Scientist: The target is a polyketide cyclase from Tumebacillus: MARVTCEVVIAAPVEAVWNVMQNPSRRGEWDFRITGGRFTKEGYPMKGAAFVTTGRLMWPYSFEMEYLTVTPYRQTVVRLVKTHGVPVASGAGSWTYLRDGANTVVRTAFRFELKQPWRFLFDPWLMQPAMYLVTRRSLWKLKRLIESKKVPFA

The starting design is a 93-residue minibinder: GKKELIKQLKKDSKEYIKLQKEAAKNFSKGNKEKAKEAIKKARERVKKAKEYSEEFLKMLILKAKLNIPVFKFVIKMQKLDKADGIPPIDPNN

Modelled complex:
């Protein structure tokens, strides 16, 4: 099982960060791993809502996620429902938003397990630093998108 | 028989994992040369395993081969981060 925790500080209020991050149709604007996304159940973040994200770094893939917990402007917890194009057996993760004055600390923590034989072929100790780096790059691009738009304080 | 070989393989696998952990640690700290050295030692361990089943040895060799592209991908990501002005990871953490 691989586990990754990463965070970034964004010079914007929590509401501005949440509205970007928790809109799957906007994931392609900042997350270099993702080309598009949409809700598949409920249309907005609530317990039991679901969304899909698609990507194409080296080949087409997708991840479908379901919300387990939604605390507006503070935290979401999701579980992996299914994937296409990647050998992920299971996964879950959270996004946490911490108000820090005029800034927001965005933290993600996620875990995943690969299907065999991929679990044997890829050591978690190599996968964790690799996944941390790509996650960190995505968080920095989220930071850049939000800060470049000069989003007003809500 | 095969049971004694499996015991030796488990011992070698623990050392292999240790060397991969060392490689990952040095890689995350930017110590590219130490990370390459640890991977090289891990491969030498696999090559010394003369009595493992041929199928299992093929899987160990494939595993070692697949780690190289992951390592190269991470180096590429660090270069992209630098080019985009994203701060480097602090090697002291």
């Amino acid at each position: 099982m691989a586990r990754v925790t990463c965070e970034v500080v964004i010079a914007a209020p929590v509401e501005a960060v949440w509205n970007v991050m928790q809109n799957p149709s906007r994931r392609g604007e900042w997350d270099f791993r993702i080309t598009g996304g949409r809700f598949t159940k409920e249309g907005y973040p609530m317990k039991g809502a679901a969304f899909v994200t698609t990507g194409r770094l080296m080949w087409p893939y997708s991840f479908e996620m379901e919300y387990l917990t939604v605390t507006p402007y503070r935290q979401t917890v999701v579980r992996l429902v299914k994937t296409h194009g990647v050998p992920v057996a299971s996964g879950a993760g959270s996004w946490t938003y911490l108000r820090d004055g005029a800034n927001t600390v965005v933290r993600t923590a996620f875990r995943f397990e690969l299907k065999q034989p991929w679990r044997f072929l890829f050591d978690p100790w190599l996968m964790q630093p690799a996944m941390y780096l790509v996650t960190r790059r995505s968080l920095w691009k989220l930071k850049r998108l939000i800060e470049s738009k000069k989003v007003p304080f809500a | 028989g095969k049971k004694e070989l499996i015991k030796q393989l488990k011992k070698d696998s623990k050392e292999y994992i240790k060397l991969q952990k060392e490689a990952a640690k040095n890689f995350s700290k930017g110590n590219k040369e130490k990370a390459k050295e640890a991977i090289k030692k891990a491969r030498e361990r696999v090559k010394k395993a003369k009595e493992y089943s041929e199928e299992f040895l093929k899987m160990l060799i494939l595993k070692a081969k697949l780690n190289i592209p992951v390592f190269k991908f991470v180096i590429k990501m660090q270069k992209l981060d630098k080019a985009d002005g994203i701060p480097p990871i602090d090697p002291n953490n």

How does it sit?

Colleague: Mostly along its third helix. Binder residues from Phe56 to Val74 cover a hydrophobic stretch of the target, including Phe120, Leu121, Phe122 and Leu126. Binder Lys63 pairs with target Asp123, binder Asp81 and Asp84 pair with target Arg137, and the tail lies against target Trp140. These structures and every effect described come from computational prediction, not measurement.

Scientist: The first round combines the binder mutations Gln20→Val, Met59→Leu and Gln78→Phe. How does that stack up against the start?

Colleague: Far behind it in predicted binding. Originally, Met59 rests on target Phe120, Gln78 meets target Leu133, and Gln20 grazes target Asp123. The variant cannot be placed reliably, and no single mutation can be blamed.

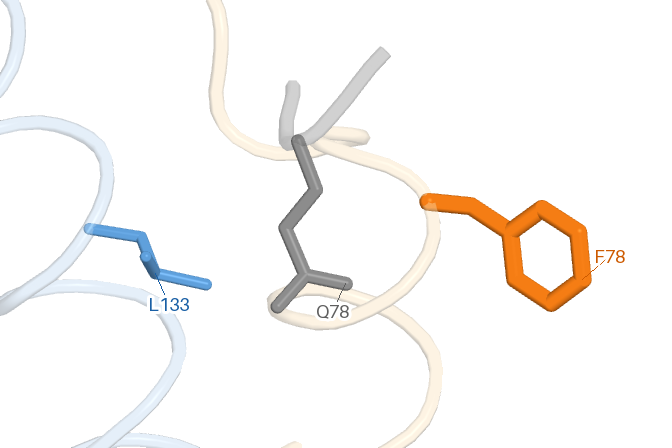
Gln78→Phe near target Leu133, with the variant overlaid on the earlier pose, the old side chain gray, the new one orange and target residues blue. Each close-up shows one of several predicted models, with close polar atoms joined by dashes; the discussion ignores those that don't recur across predictions.

Scientist: After Met77→Leu, does it bind more or less avidly?

Colleague: Apparently neither; predicted binding is unchanged. This third-helix methionine touches target Phe32 and Arg137. Leucine adds target Leu133 and Val134, but binder Val74 loses Leu133, perhaps an even trade. The start remains our baseline.

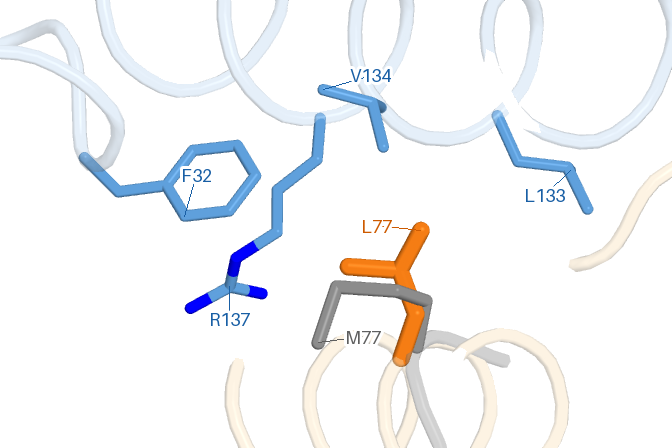
Met77→Leu among target Phe32, Leu133, Val134 and Arg137.

Scientist: True or false: Phe56→Trp would cost some binding.

Colleague: False; binding is predicted to hold. Phenylalanine, early in the third helix, leans on target Phe120, while tryptophan only brushes it. That contact may matter little, and Phe56 stays.

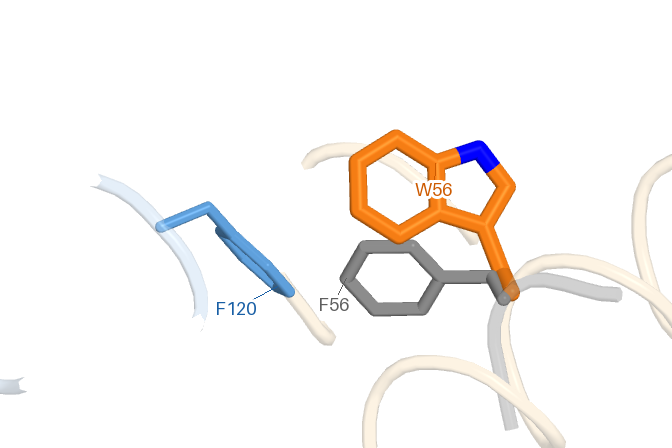
Phe56→Trp beside target Phe120.

Scientist: Is the Phe27→Leu variant predicted to bind more strongly?

Colleague: No, it appears comparable, so it isn't kept. This loop phenylalanine hardly reaches target Leu133, and leucine finds no lasting partner, so there seems little to lose.

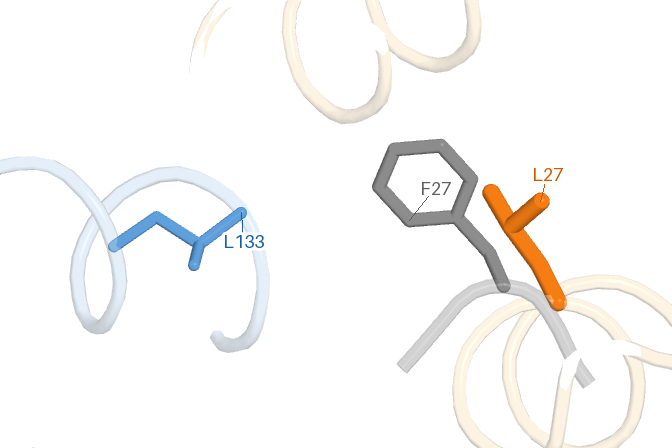
Phe27→Leu near target Leu133.

Scientist: Is binding better after Asp84→Asn, or not?

Colleague: Not. It's predicted to be far worse. Asp84, ending the third helix, forms a salt bridge with target Arg137 while its backbone bonds to target Arg144. Asparagine is similar in shape but neutral, and the variant has no dependable placement, suggesting that the charge anchors this end.

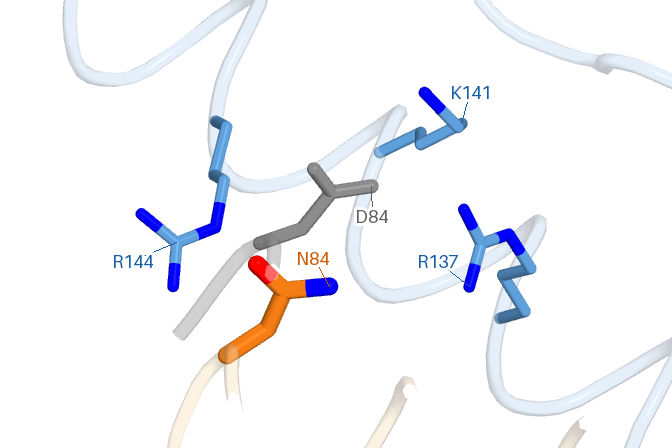
Asp84→Asn with target Arg137, Lys141 and Arg144.

Scientist: How does Asp81→Asn compare with the baseline?

Colleague: Ahead of it in predicted binding, so it becomes the baseline. The salt bridge from the third helix to target Arg137 gives way to hydrogen bonds with Arg137 and the backbone of target Leu133. An amide can donate to a backbone carbonyl, as a carboxylate cannot, which may help in this setting.

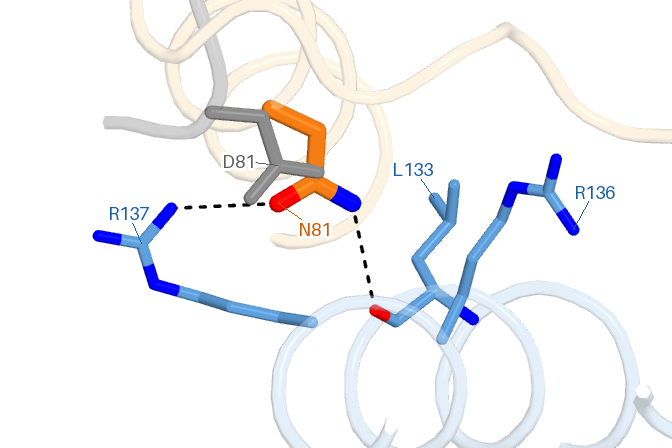
Asp81→Asn with target Leu133, Arg136 and Arg137.

Scientist: With Lys63→Tyr, is binding more or less avid?

Colleague: Less avid, the prediction suggests. This third-helix lysine lies against target Phe120 and Leu121, bonds to Phe120's backbone and pairs with target Asp123. Tyrosine keeps Leu121 and hydrogen-bonds to Asp123, which probably cannot replace the charge pair and the hold on Phe120.

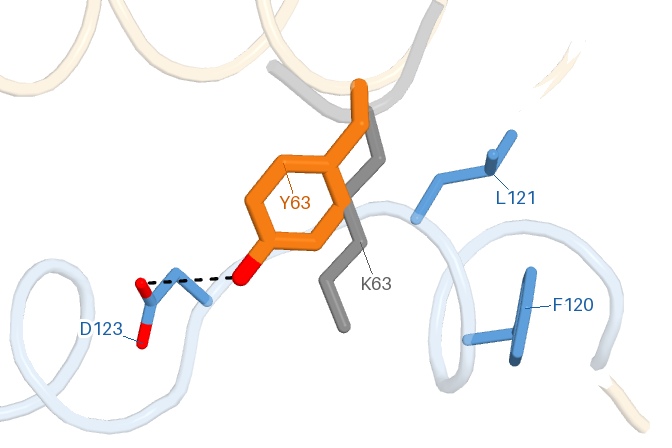
Lys63→Tyr beside target Phe120, Leu121 and Asp123.

Scientist: True or false: Pro87→Val would weaken binding.

Colleague: True, predicted binding drops. Valine preserves the tail's backbone hydrogen bond to target Arg136 but loses proline's contact with target Trp140. Binder Asp84 also loses its bond to target Arg144. With nothing gained in return, these losses may explain the drop.

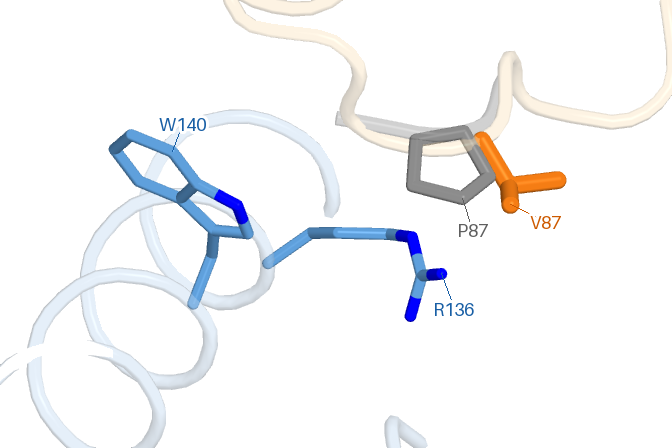
Pro87→Val near target Arg136 and Trp140.

Scientist: Is Lys63→Ile expected to strengthen binding?

Colleague: No, it's expected to weaken it. Of lysine's target partners, isoleucine retains only Leu121, losing Phe120 and Asp123, and new contacts elsewhere apparently don't compensate. Both replacements point to the value of lysine's reach and charge.

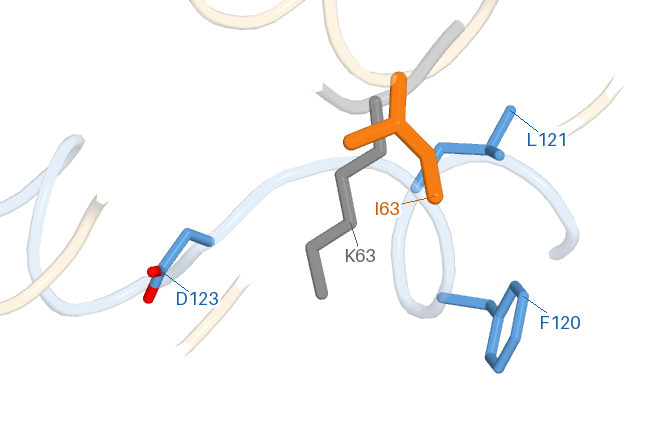
Lys63→Ile beside target Phe120, Leu121 and Asp123.

Scientist: Does Asn81→Gln make binding better, or not?

Colleague: Not. Modelled binding is far worse. The hydrogen bonds to target Leu133 and Arg137 vanish, and glutamine bonds to target Arg136 instead. Its extra methylene plausibly carries the amide past the spot that shorter side chains fit.

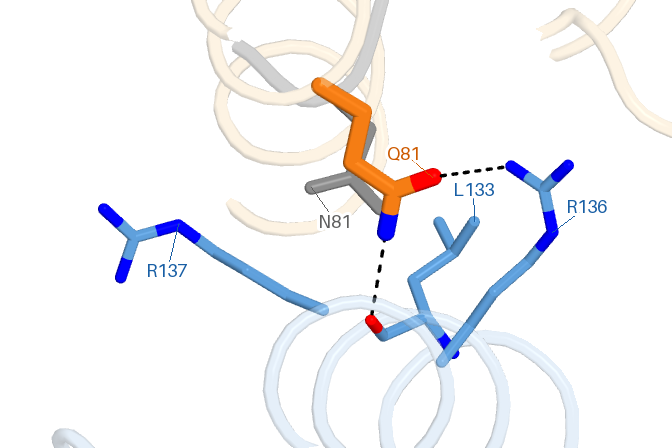
Asn81→Gln with target Leu133, Arg136 and Arg137.

Scientist: Where does Gln78→Ile stand against the baseline?

Colleague: Roughly level in the prediction, so Gln78 stays. Either side chain reaches from the third helix to target Leu133, and a greasier one brings no evident benefit.

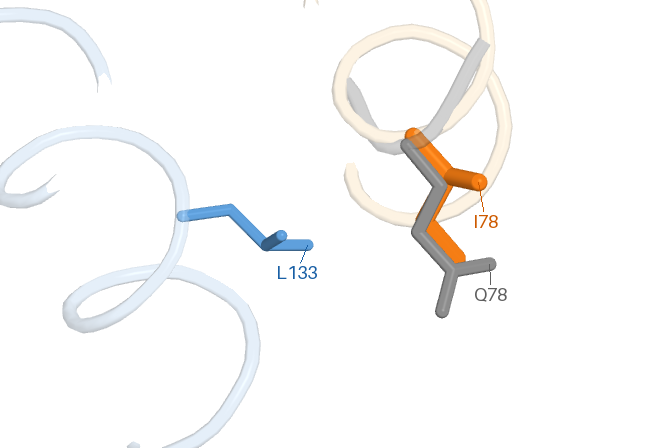
Gln78→Ile beside target Leu133.

Scientist: After Pro87→Asp, does the binder hold on more or less avidly?

Colleague: Apparently neither; computed binding is similar, and proline stays. As with valine, the bond to target Arg136 survives, while the Trp140 contact and binder Asp84's bond to target Arg144 go. Here, though, the backbones of binder Pro88 and Asp90 gain bonds to target Tyr132 and Arg136, respectively, which may compensate.

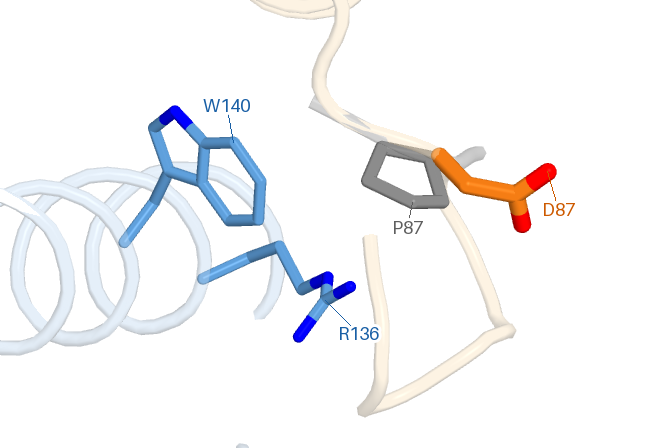
Pro87→Asp near target Arg136 and Trp140.

Scientist: True or false: Met59→Ile would sacrifice some binding.

Colleague: False; predicted binding is retained. Both hydrophobic side chains sit against target Phe120, so this third-helix position seems to allow some variation in shape. The baseline is unchanged.

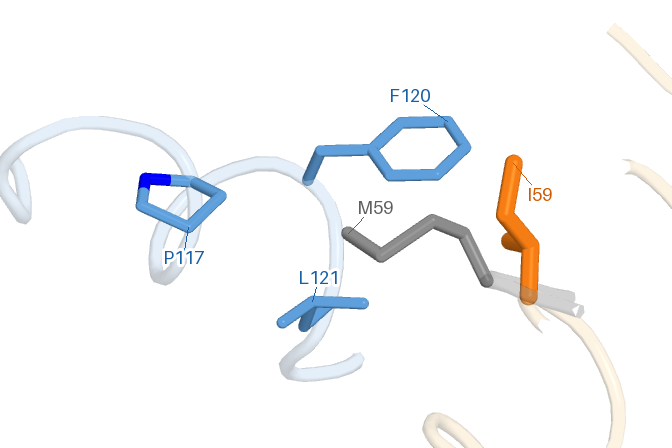
Met59→Ile with target Pro117, Phe120 and Leu121.

Scientist: This round combines Gln20→Ala, Gly30→Lys and Met77→Leu. Is stronger binding predicted?

Colleague: Yes, far stronger binding is predicted, and all three enter the baseline. In the first helix, Ala20 meets target Trp125, where glutamine had no stable contact. Position 30, in the second helix, has no regular partner before or after. Position 77 keeps target Leu133 and Val134 and exchanges Arg137 for Phe32. Binder Tyr16 also bonds to target Asp123, and binder Phe27 settles against target Trp125 and Pro129. The interface seems to broaden, but the credit can't be divided; Met77→Leu alone makes little difference in the starting design.

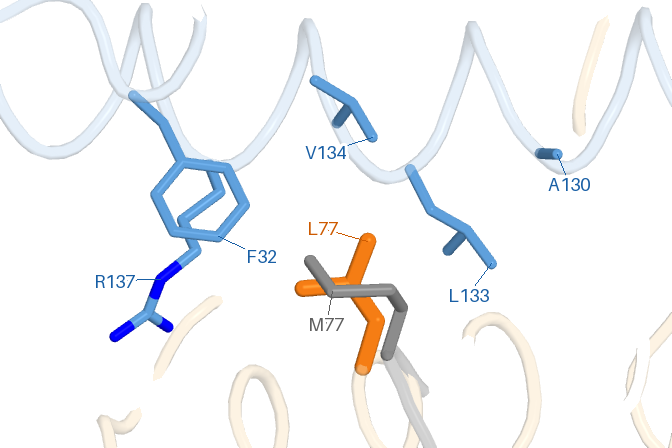
Met77→Leu among target Phe32, Ala130, Leu133, Val134 and Arg137.

Scientist: Is binding better after Asn93→Asp, or not?

Colleague: Not better; it's predicted to be unchanged, so Asn93 stays. The tail's tip skims target Val4 and Thr5 before, and Thr5 and Tyr132 after, probably too loosely to matter.

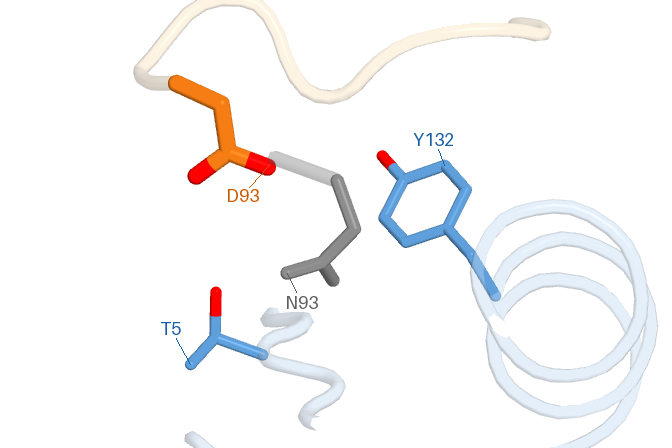
Asn93→Asp near target Thr5 and Tyr132, with the old binder overlaid on the new pose.

Scientist: How does Asn81→Asp stack up against the baseline?

Colleague: Ahead of it in predicted binding, and it's kept. The hydrogen bonds to target Leu133 and Arg137 revert to a salt bridge with Arg137. Binder Leu77 also gains contact with that arginine, and binder Tyr16 bonds to target Trp125. This reverses the earlier preference, so the choice seems to depend on the intervening mutations, though the contacts don't settle why.

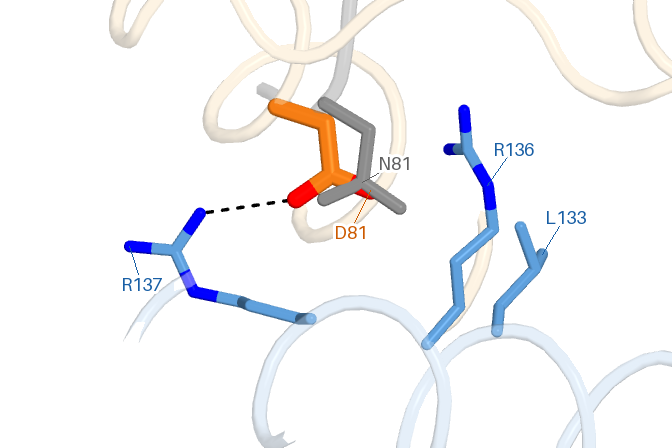
Asn81→Asp with target Leu133, Arg136 and Arg137.

Scientist: Which design is best overall?

Colleague: The one carrying Gln20→Ala, Gly30→Lys and Met77→Leu, with Asp81 restored, which is predicted to bind far better than the start: GKKELIKQLKKDSKEYIKLAKEAAKNFSKKNKEKAKEAIKKARERVKKAKEYSEEFLKMLILKAKLNIPVFKFVIKLQKLDKADGIPPIDPNN

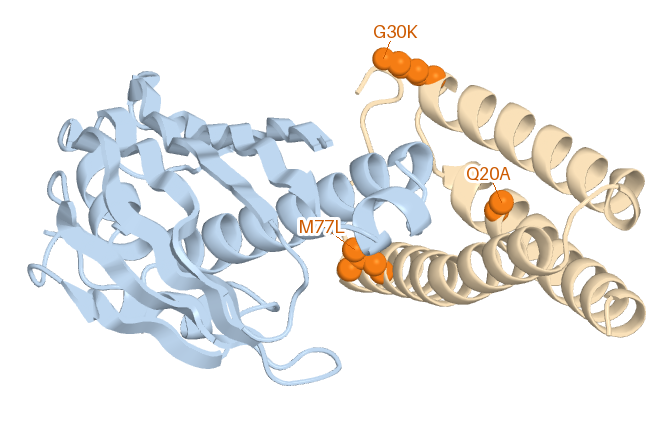
The whole complex, with the target pale blue, the binder pale orange and side chains that differ from the start as orange spheres.

Scientist: So what does this target want from a binder?

Colleague: The predictions favor a hydrophobic helix face with well-placed charges. Binder positions 59, 62, 66 and 70 cover target Phe120, Leu121 and Phe122, while 73, 74 and 77 cover target Ala130, Leu133 and Val134. Ala20, Lys30 and Leu77 are favored as a set, although in the best design target Trp125 lies against the binder's second helix rather than Ala20.

They also favor lysine at 63 for target Asp123, aspartate at 84 for target Arg137, and a short polar residue at 81, aspartate or asparagine depending on context. In the tail, Pro87 suits target Trp140, while backbone bonds hold target Arg136. The single mutations at 27, 56, 59, 78 and 93 offer no predicted gain. Avoid neutralizing 84, lengthening 81 to glutamine, replacing Lys63 with tyrosine or isoleucine, or giving up Pro87's contact without compensation.